Scientist: The target is a lysozyme inhibitor LprI-like N-terminal domain-containing protein from Hyphomicrobiales.

Target sequence: MDRCASRQYWAADAELNQVYKQVMAAMQPKDQDALRQAQRAWIRNRDQQCTASSKPAEGGSMQPLLIINCVTQWTISRTAELKKMMPPSGK

Starting nanobody, numbered sequentially: QVQLVETGGGLVQAGGSLRLSCVASGGTSDIYAMGWFRQAPGKERDFVAGILFLWDSTYYQDSVKGRFTISRDNAKNTVYLQMNSLKPEDTAVYYCKAGPTGPNPSTDDFEVWGRGTLVTVSS

Backbone model:
């Protein structure tokens, strides 16, 4: 169980970072800073929300699984949002 | 720029132990996770063990649970993999990975890998 969730986390994190880098490279410098700030705020919000959602299992053996699944889902969703910022193919 | 250096690999007989170290240096304040992966000859690189820093939660591949322990030293930006009861099927190059996010404004780099350390377990 932990192995599957761990593979999903590392794959989702890698995909987010790849897409973020692609979106950043396609932006003008004036828009890049806004994206950096948005991404930092998103990370803080994800971590805060996943801490909160795992709290019912605090101290138990299920808490690590709730955390990593929450972080993974937030990360997958953010990647989809960032892909919508990609310019059309051929730009 | 984050750099990862693995040490501690070598040749060991089945049933033996090794301790791998991964030292992170450079821009390390934004590392959110570190993990160990391994690649046996002719196989894809596969997850072994990982740790999420904010919660200190640890995760293991089923085949290594109870034999391997991941830990870290916060003061030294170092992650360890204690490997006990080693088997010939544990033979692989072991890689350390850090998960810095693209939000780091000085690098905007994606995933960071070490160069790897070879572990050979003889039967």
């Amino acid at each position: 169980m932990d192995r599957c969730a761990s593979r999903q986390y590392w794959a989702a994190d890698a995909e987010l970072n790849q897409v973020y880098k692609q979106v950043m490279a396609a932006m003008q410098p004036k828009d890049q800073d806004a994206l950096r700030q948005a991404q930092r705020a998103w990370i803080r919000n994800r971590d805060q929300q996943c801490t909160a959602s795992s709290k019912p299992a605090e101290g138990g053996s299920m808490q690590p699984l709730l955390i990593i699944n929450c972080v993974t889902q937030w990360t997958i969703s953010r990647t989809a949002e960032l892909k919508k910022m990609m310019p059309p193919s051929g730009k | 720029q984050v750099q990862l250096v693995e040490t501690g690999g070598g040749l060991v007989q089945a049933g033996g132990s090794l301790r791998l170290s991964c030292v992170a240096s450079g821009g390390t304040s934004d590392i959110y996770a570190m993990g160990w992966f391994r690649q046996a000859p002719g196989k894809e690189r596969d997850f072994v063990a990982g740790i999420l820093f904010l919660w200190d939660s640890t995760y293991y591949q089923d085949s290594v649970k109870g034999r391997f322990t991941i830990s870290r030293d916060n003061a030294k930006n170092t992650v360890y993999l204690q490997m006990n009861s080693l088997k010939p099927e544990d033979t692989a190059v072991y890689y350390c990975k850090a998960g810095p996010t693209g939000p780091n404004p000085s690098t905007d780099d994606f995933e960071v890998w070490g160069r790897g350390t070879l572990v050979t377990v003889s039967s």

Every structure and binding outcome here is computed, not measured.

The first candidate is L52W. The binder's L52, in CDR2, packs against target Y9 and I68. What happens?

Colleague: It is predicted to be strongly deleterious, and no reliable pose emerges. Tryptophan may be too bulky for the space leucine fills.

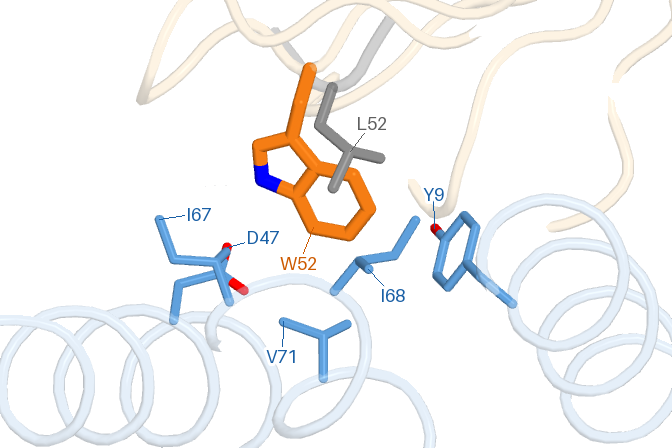
L52W near target Y9, I67 and I68, with the old side chain gray, the new one orange and target residues blue. Here and below, any dashes link polar atoms that lie close in one sampled model; some don't hold up in repeat predictions, and the text doesn't count them.

Scientist: What about Y32H/Y59R? Y32 in CDR1 rests on target I43, while Y59 in CDR2 contacts target P64 and I68 and hydrogen-bonds to the P64 backbone.

Colleague: This is a much poorer predicted binder, with no dependable placement. Arginine may suit that nonpolar patch badly, but either mutation could be responsible.

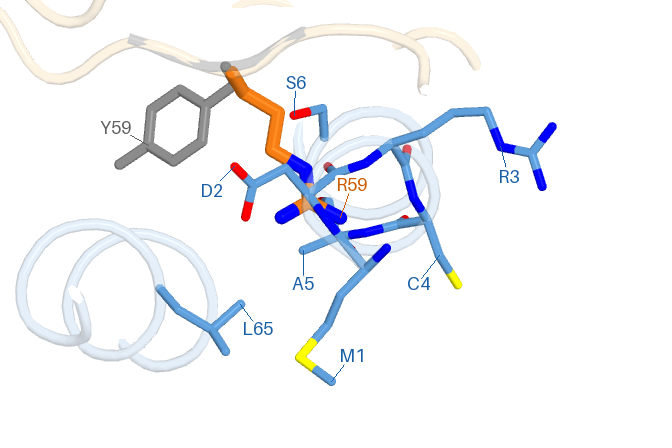
Y59R with target residues M1 through S6 and L65.

Scientist: Then T101R, in CDR3, where threonine only grazes target I43?

Colleague: It is predicted to be neutral, so the template stays. Arginine merely brushes target I43 and D47. Binder Y32 gains a hydrogen bond to target R46, and binder D108 meets target Y20, without evident benefit.

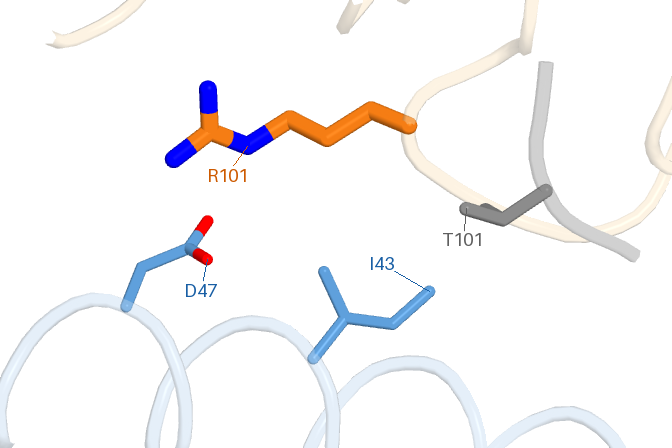
T101R beside target I43 and D47.

Scientist: How does S57R/D108I fare? S57 in CDR2 lies against target P64, and D108 in CDR3 forms a salt bridge with target R36.

Colleague: The pair is computed to be highly unfavorable, leaving the pose uncertain. Isoleucine cannot keep the salt bridge, and arginine may crowd the proline, though the effects can't be separated.

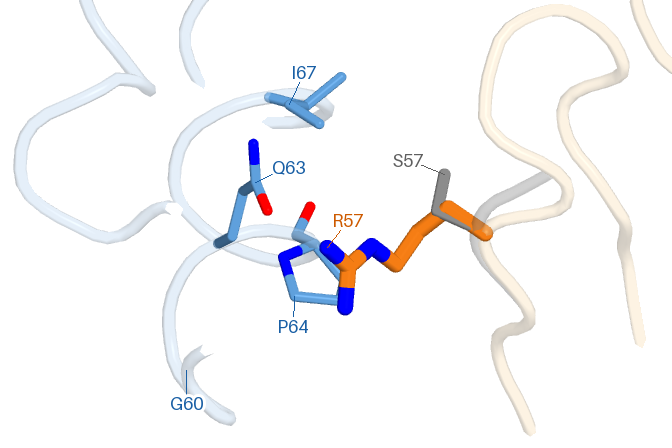
S57R near target G60, Q63, P64 and I67.

Scientist: And G102R? This CDR3 glycine has no lasting contact with the target.

Colleague: Predicted binding is essentially unchanged, and the template is kept. The arginine sits near target R40, a like charge, but perhaps has room to avoid much repulsion.

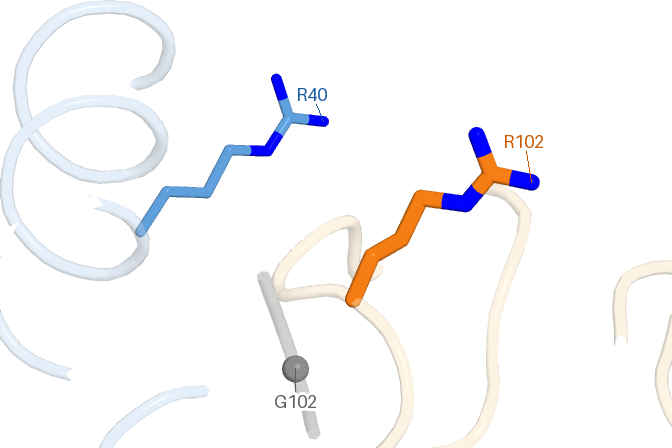
G102R beside target R40.

Scientist: Consider L54H/G99W. L54 in CDR2 leans on target D47, and G99 in CDR3 lightly touches target W10 and D13.

Colleague: That makes a far poorer predicted binder, without a credible pose. A large ring may not fit where glycine approaches the target helix, although the histidine could also contribute.

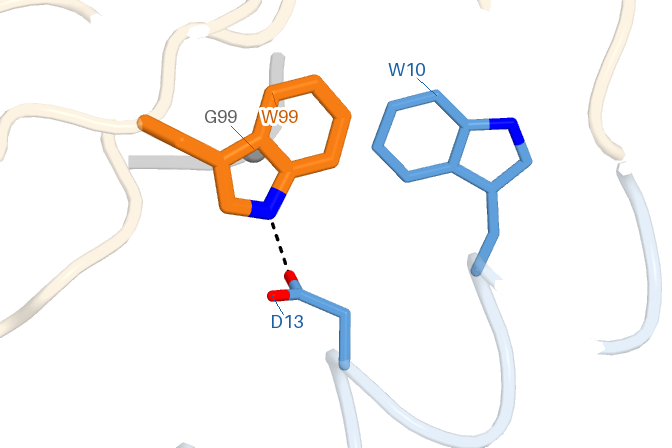
G99W with target W10 and D13.

Scientist: What does L52P do to the leucine lying against target Y9 and I68?

Colleague: It is predicted to be deleterious. The binder adopts a different pose, in which proline makes no consistent contact. Proline has less reach and restricts the backbone, and either could unsettle CDR2.

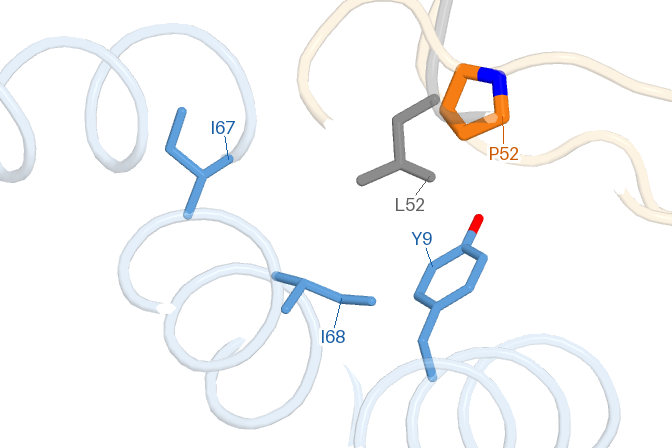
L52P near target Y9, I67 and I68.

Scientist: Suppose that leucine and the aspartate paired with target R36 both change, in L52A/D108S.

Colleague: The result is computed to be very unfavorable, and no trustworthy complex forms. Shortening both side chains probably sacrifices hydrophobic packing and a charge pair together.

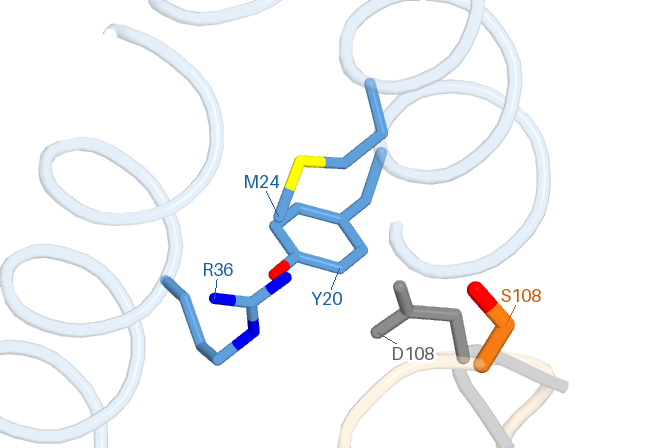
D108S with target Y20, M24 and R36.

Scientist: Next is Y32R/G102Y. Binder Y32 sits on target I43, and G102 has no regular partner.

Colleague: This is a much better predicted binder and becomes the template. R32 keeps the I43 contact and adds a salt bridge to target D47, while Y102 lies against target R40. Binder P100 also settles onto I43, though binder K65 loses its salt bridge to target D2. Arginine suits a nonpolar spot beside an acid, and aromatic rings pack well on arginine, but neither mutation can take sole credit.

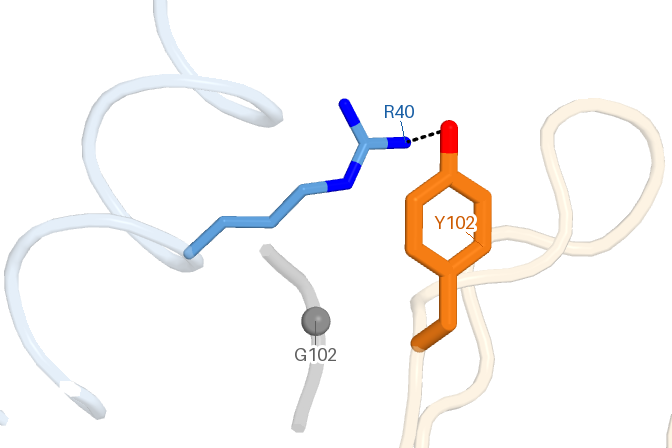
G102Y beside target R40.

Scientist: On that template, what about W55D? This CDR2 tryptophan contacts target D47, I67 and V71 and hydrogen-bonds to target T51.

Colleague: It is predicted to be severely deleterious, with no convincing pose. Aspartate removes a broad nonpolar surface and would put negative charge near D47, both plausible costs.

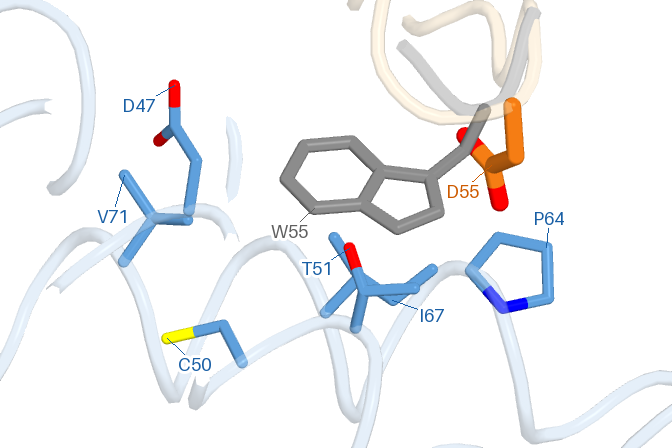
W55D among target D47, T51, I67 and V71.

Scientist: And K97H, at the base of CDR3, where lysine lies along target W10?

Colleague: It gives a poorer predicted binder. Histidine loses the W10 packing and only skims target D13. Lysine's long, flexible chain presumably reaches the ring more easily.

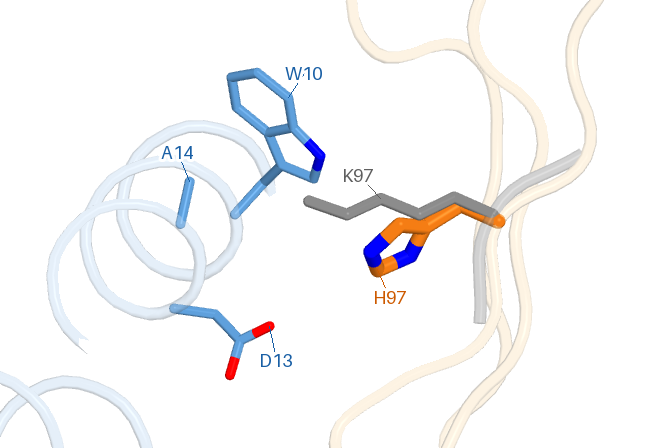
K97H with target W10, D13 and A14.

Scientist: Take R32L/M34V, both in CDR1. R32 contacts target I43 and pairs with D47, while M34 hardly touches target W10.

Colleague: Together they are predicted to be neutral, and the template stands. L32 only grazes I43 and D47, V34 remains marginal at W10, and binder P100 leaves I43. So the salt bridge looks dispensable, at least in this combination.

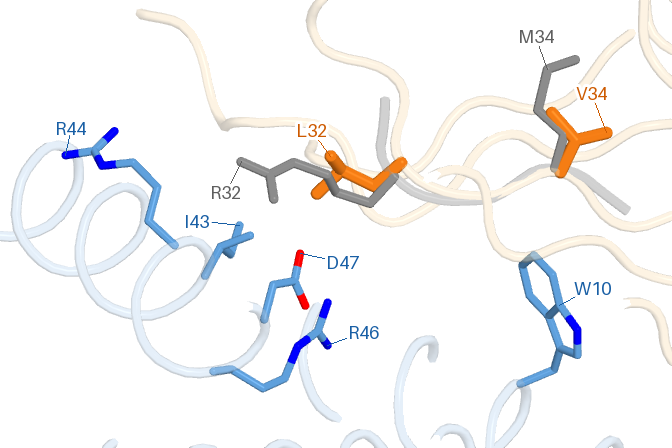
R32L/M34V with target W10, I43 and D47.

Scientist: How about L52I/Y59W? Both original residues touch target I68, with L52 also on target Y9 and Y59 bonded to the target's P64 backbone.

Colleague: Predicted binding is far poorer, and the placement is unresolved. Isoleucine branches differently, and tryptophan lacks tyrosine's hydroxyl. This patch may demand precise shape, though the responsible mutation is unknown.

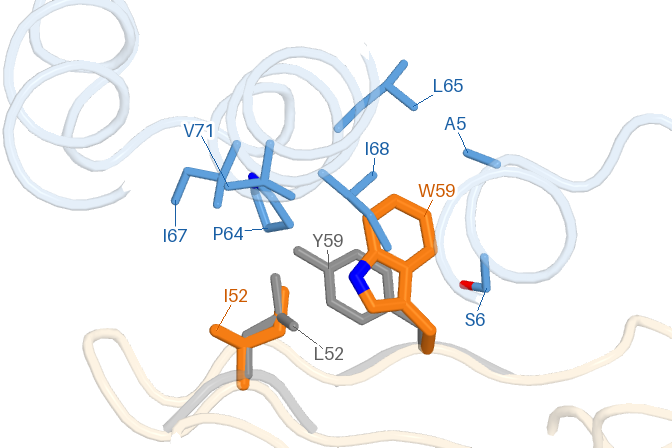
L52I/Y59W near target P64, I67 and I68.

Scientist: What follows from G35R, at a CDR1 glycine that just brushes target W10?

Colleague: It is computed to be strongly unfavorable. Arginine does pack against W10, but the pose shifts. Binder framework residues F37 and F47 lose target W10 and S6, respectively, and binder S57 loses target P64. The added bulk likely wedges the surfaces apart.

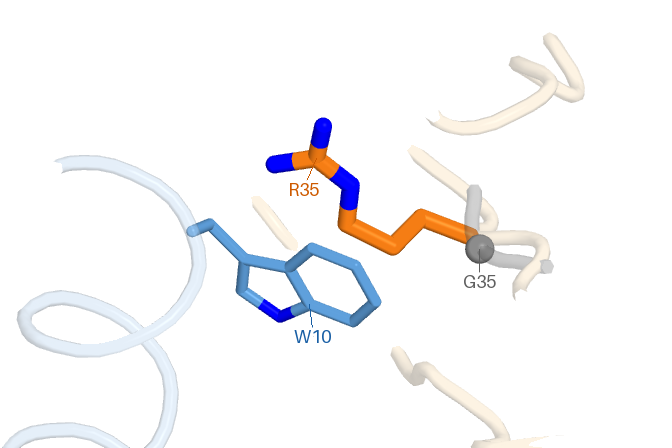
G35R beside target W10.

Scientist: Then Y102Q, replacing the binder tyrosine that rests on target R40?

Colleague: It is predicted to be beneficial and becomes the template. Glutamine has no stable contact itself, but binder A33 packs against target Y9, the backbone of binder G99 hydrogen-bonds to Y9, and binder D108 meets target Y20. CDR3 may seat better overall, though the contacts don't show why glutamine would cause that.

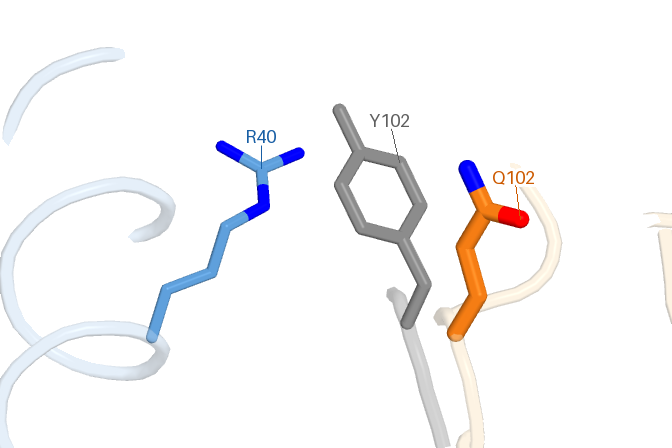
Y102Q beside target R40.

Scientist: What about P100Y/F110L in CDR3? P100 touches target I43. F110 now lies on target L16, N17 and Y20, with a backbone hydrogen bond to N17.

Colleague: This candidate is a poorer predicted binder. Y100 makes backbone hydrogen bonds to target D13 and N17, and L110 contacts target N17, Q18 and K21. However, the binder's G99 bond to Y9, D108 contact with Y20 and D109 bond to N17 all disappear. The loop seems to rearrange, which either mutation could cause.

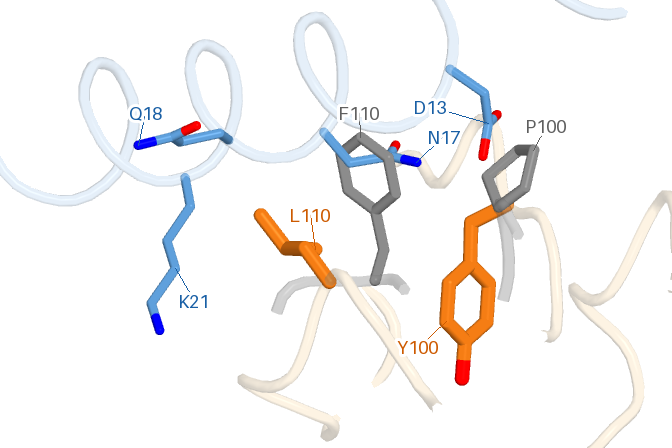
P100Y/F110L with target D13, N17, Q18 and K21.

Scientist: And R32N/D109N? R32 engages target I43 and D47. D109 in CDR3 hydrogen-bonds to target N17 and both packs and forms a salt bridge with target K21.

Colleague: The combination is predicted to be highly deleterious. N32 barely reaches target I43, R46 and D47, and N109 has no persistent contact. Binder G99 and D108 lose Y9 and Y20, although binder Q102 gains target R40 and binder K65 regains target D2. Since R32 was replaceable earlier, I suspect the lost D109 charge, but it isn't isolated.

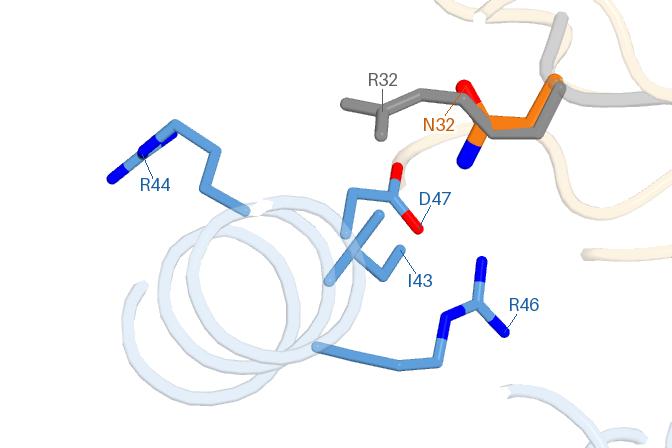
R32N near target I43, R44, R46 and D47.

Scientist: How does Y59M/K97F do? Y59 contacts target P64 and I68, and K97 lies on target W10.

Colleague: It is computed to be very unfavorable, with no reliable pose. Methionine cannot reproduce tyrosine's hydrogen bond, and phenylalanine, like histidine, may be a poor substitute for flexible lysine. Either could matter.

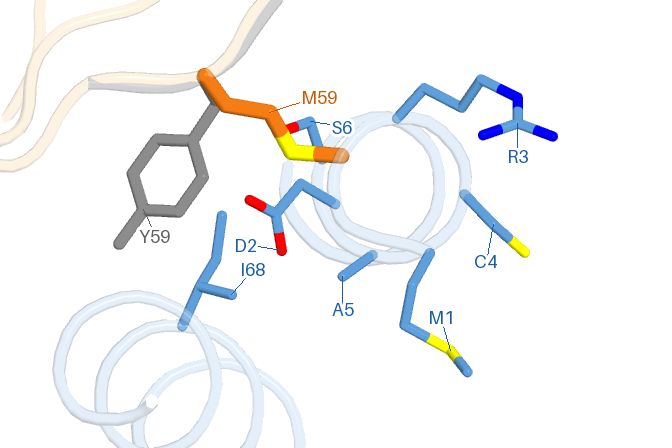
Y59M with target residues M1 through S6 and I68.

Scientist: What about A98G, where the CDR3 alanine only just touches target W10?

Colleague: It yields a much poorer predicted binder. Glycine makes no lasting contact, binder G99 loses its bond to Y9, and binder E111 leaves target A14. Binder Q102 picks up target R40, and binder P103 meets target Y20 and Q39. Extra flexibility may let the loop slip, suggesting that alanine matters mainly for its shape.

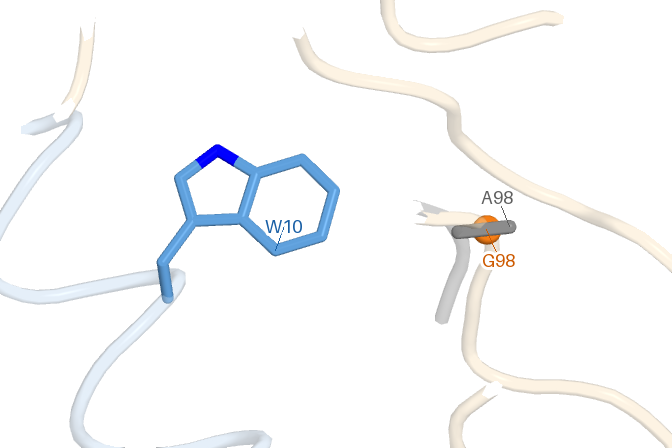
A98G beside target W10.

Scientist: Which design comes out best overall?

Colleague: The one carrying Y32R/G102Q, a far better predicted binder than the start, with a confidently modelled interface.

Its sequence: QVQLVETGGGLVQAGGSLRLSCVASGGTSDIRAMGWFRQAPGKERDFVAGILFLWDSTYYQDSVKGRFTISRDNAKNTVYLQMNSLKPEDTAVYYCKAGPTQPNPSTDDFEVWGRGTLVTVSS

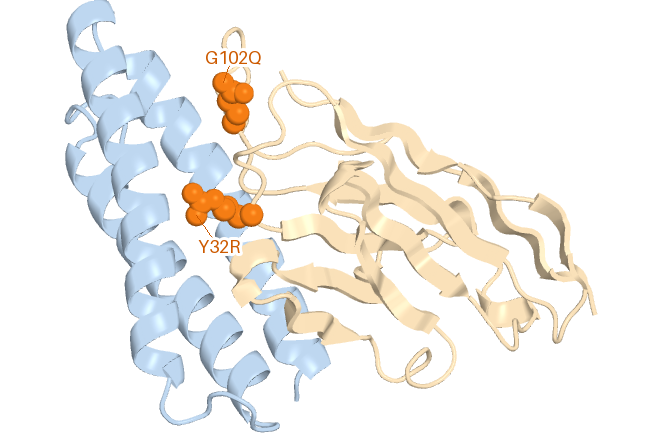
The final complex, with the target pale blue, the binder pale orange and side chains that differ from the start as orange spheres.

Scientist: So what does this target want from a binder?

Colleague: The predictions favor a close fit around target Y9 and W10, supplied by binder A33, F37, F47 and the long K97, with small residues at 35, 98 and 99. For the largely nonpolar patch around target P64, I67, I68 and V71, they favor binder L52, W55 and Y59, with both aromatics also making hydrogen bonds.

In CDR3, they favor acidic D108 and D109 opposite target R36 and K21, and aromatic F110 on target L16, N17 and Y20, although these were only changed in pairs. Binder positions 32, 101 and 102 are more tolerant, with arginine at 32 and glutamine at 102 the best combination seen.

They argue against bulk at binder position 35, a negative charge at 55, reshaping L52 and replacing A98 with glycine. A new contact is not enough if it displaces the surrounding packing.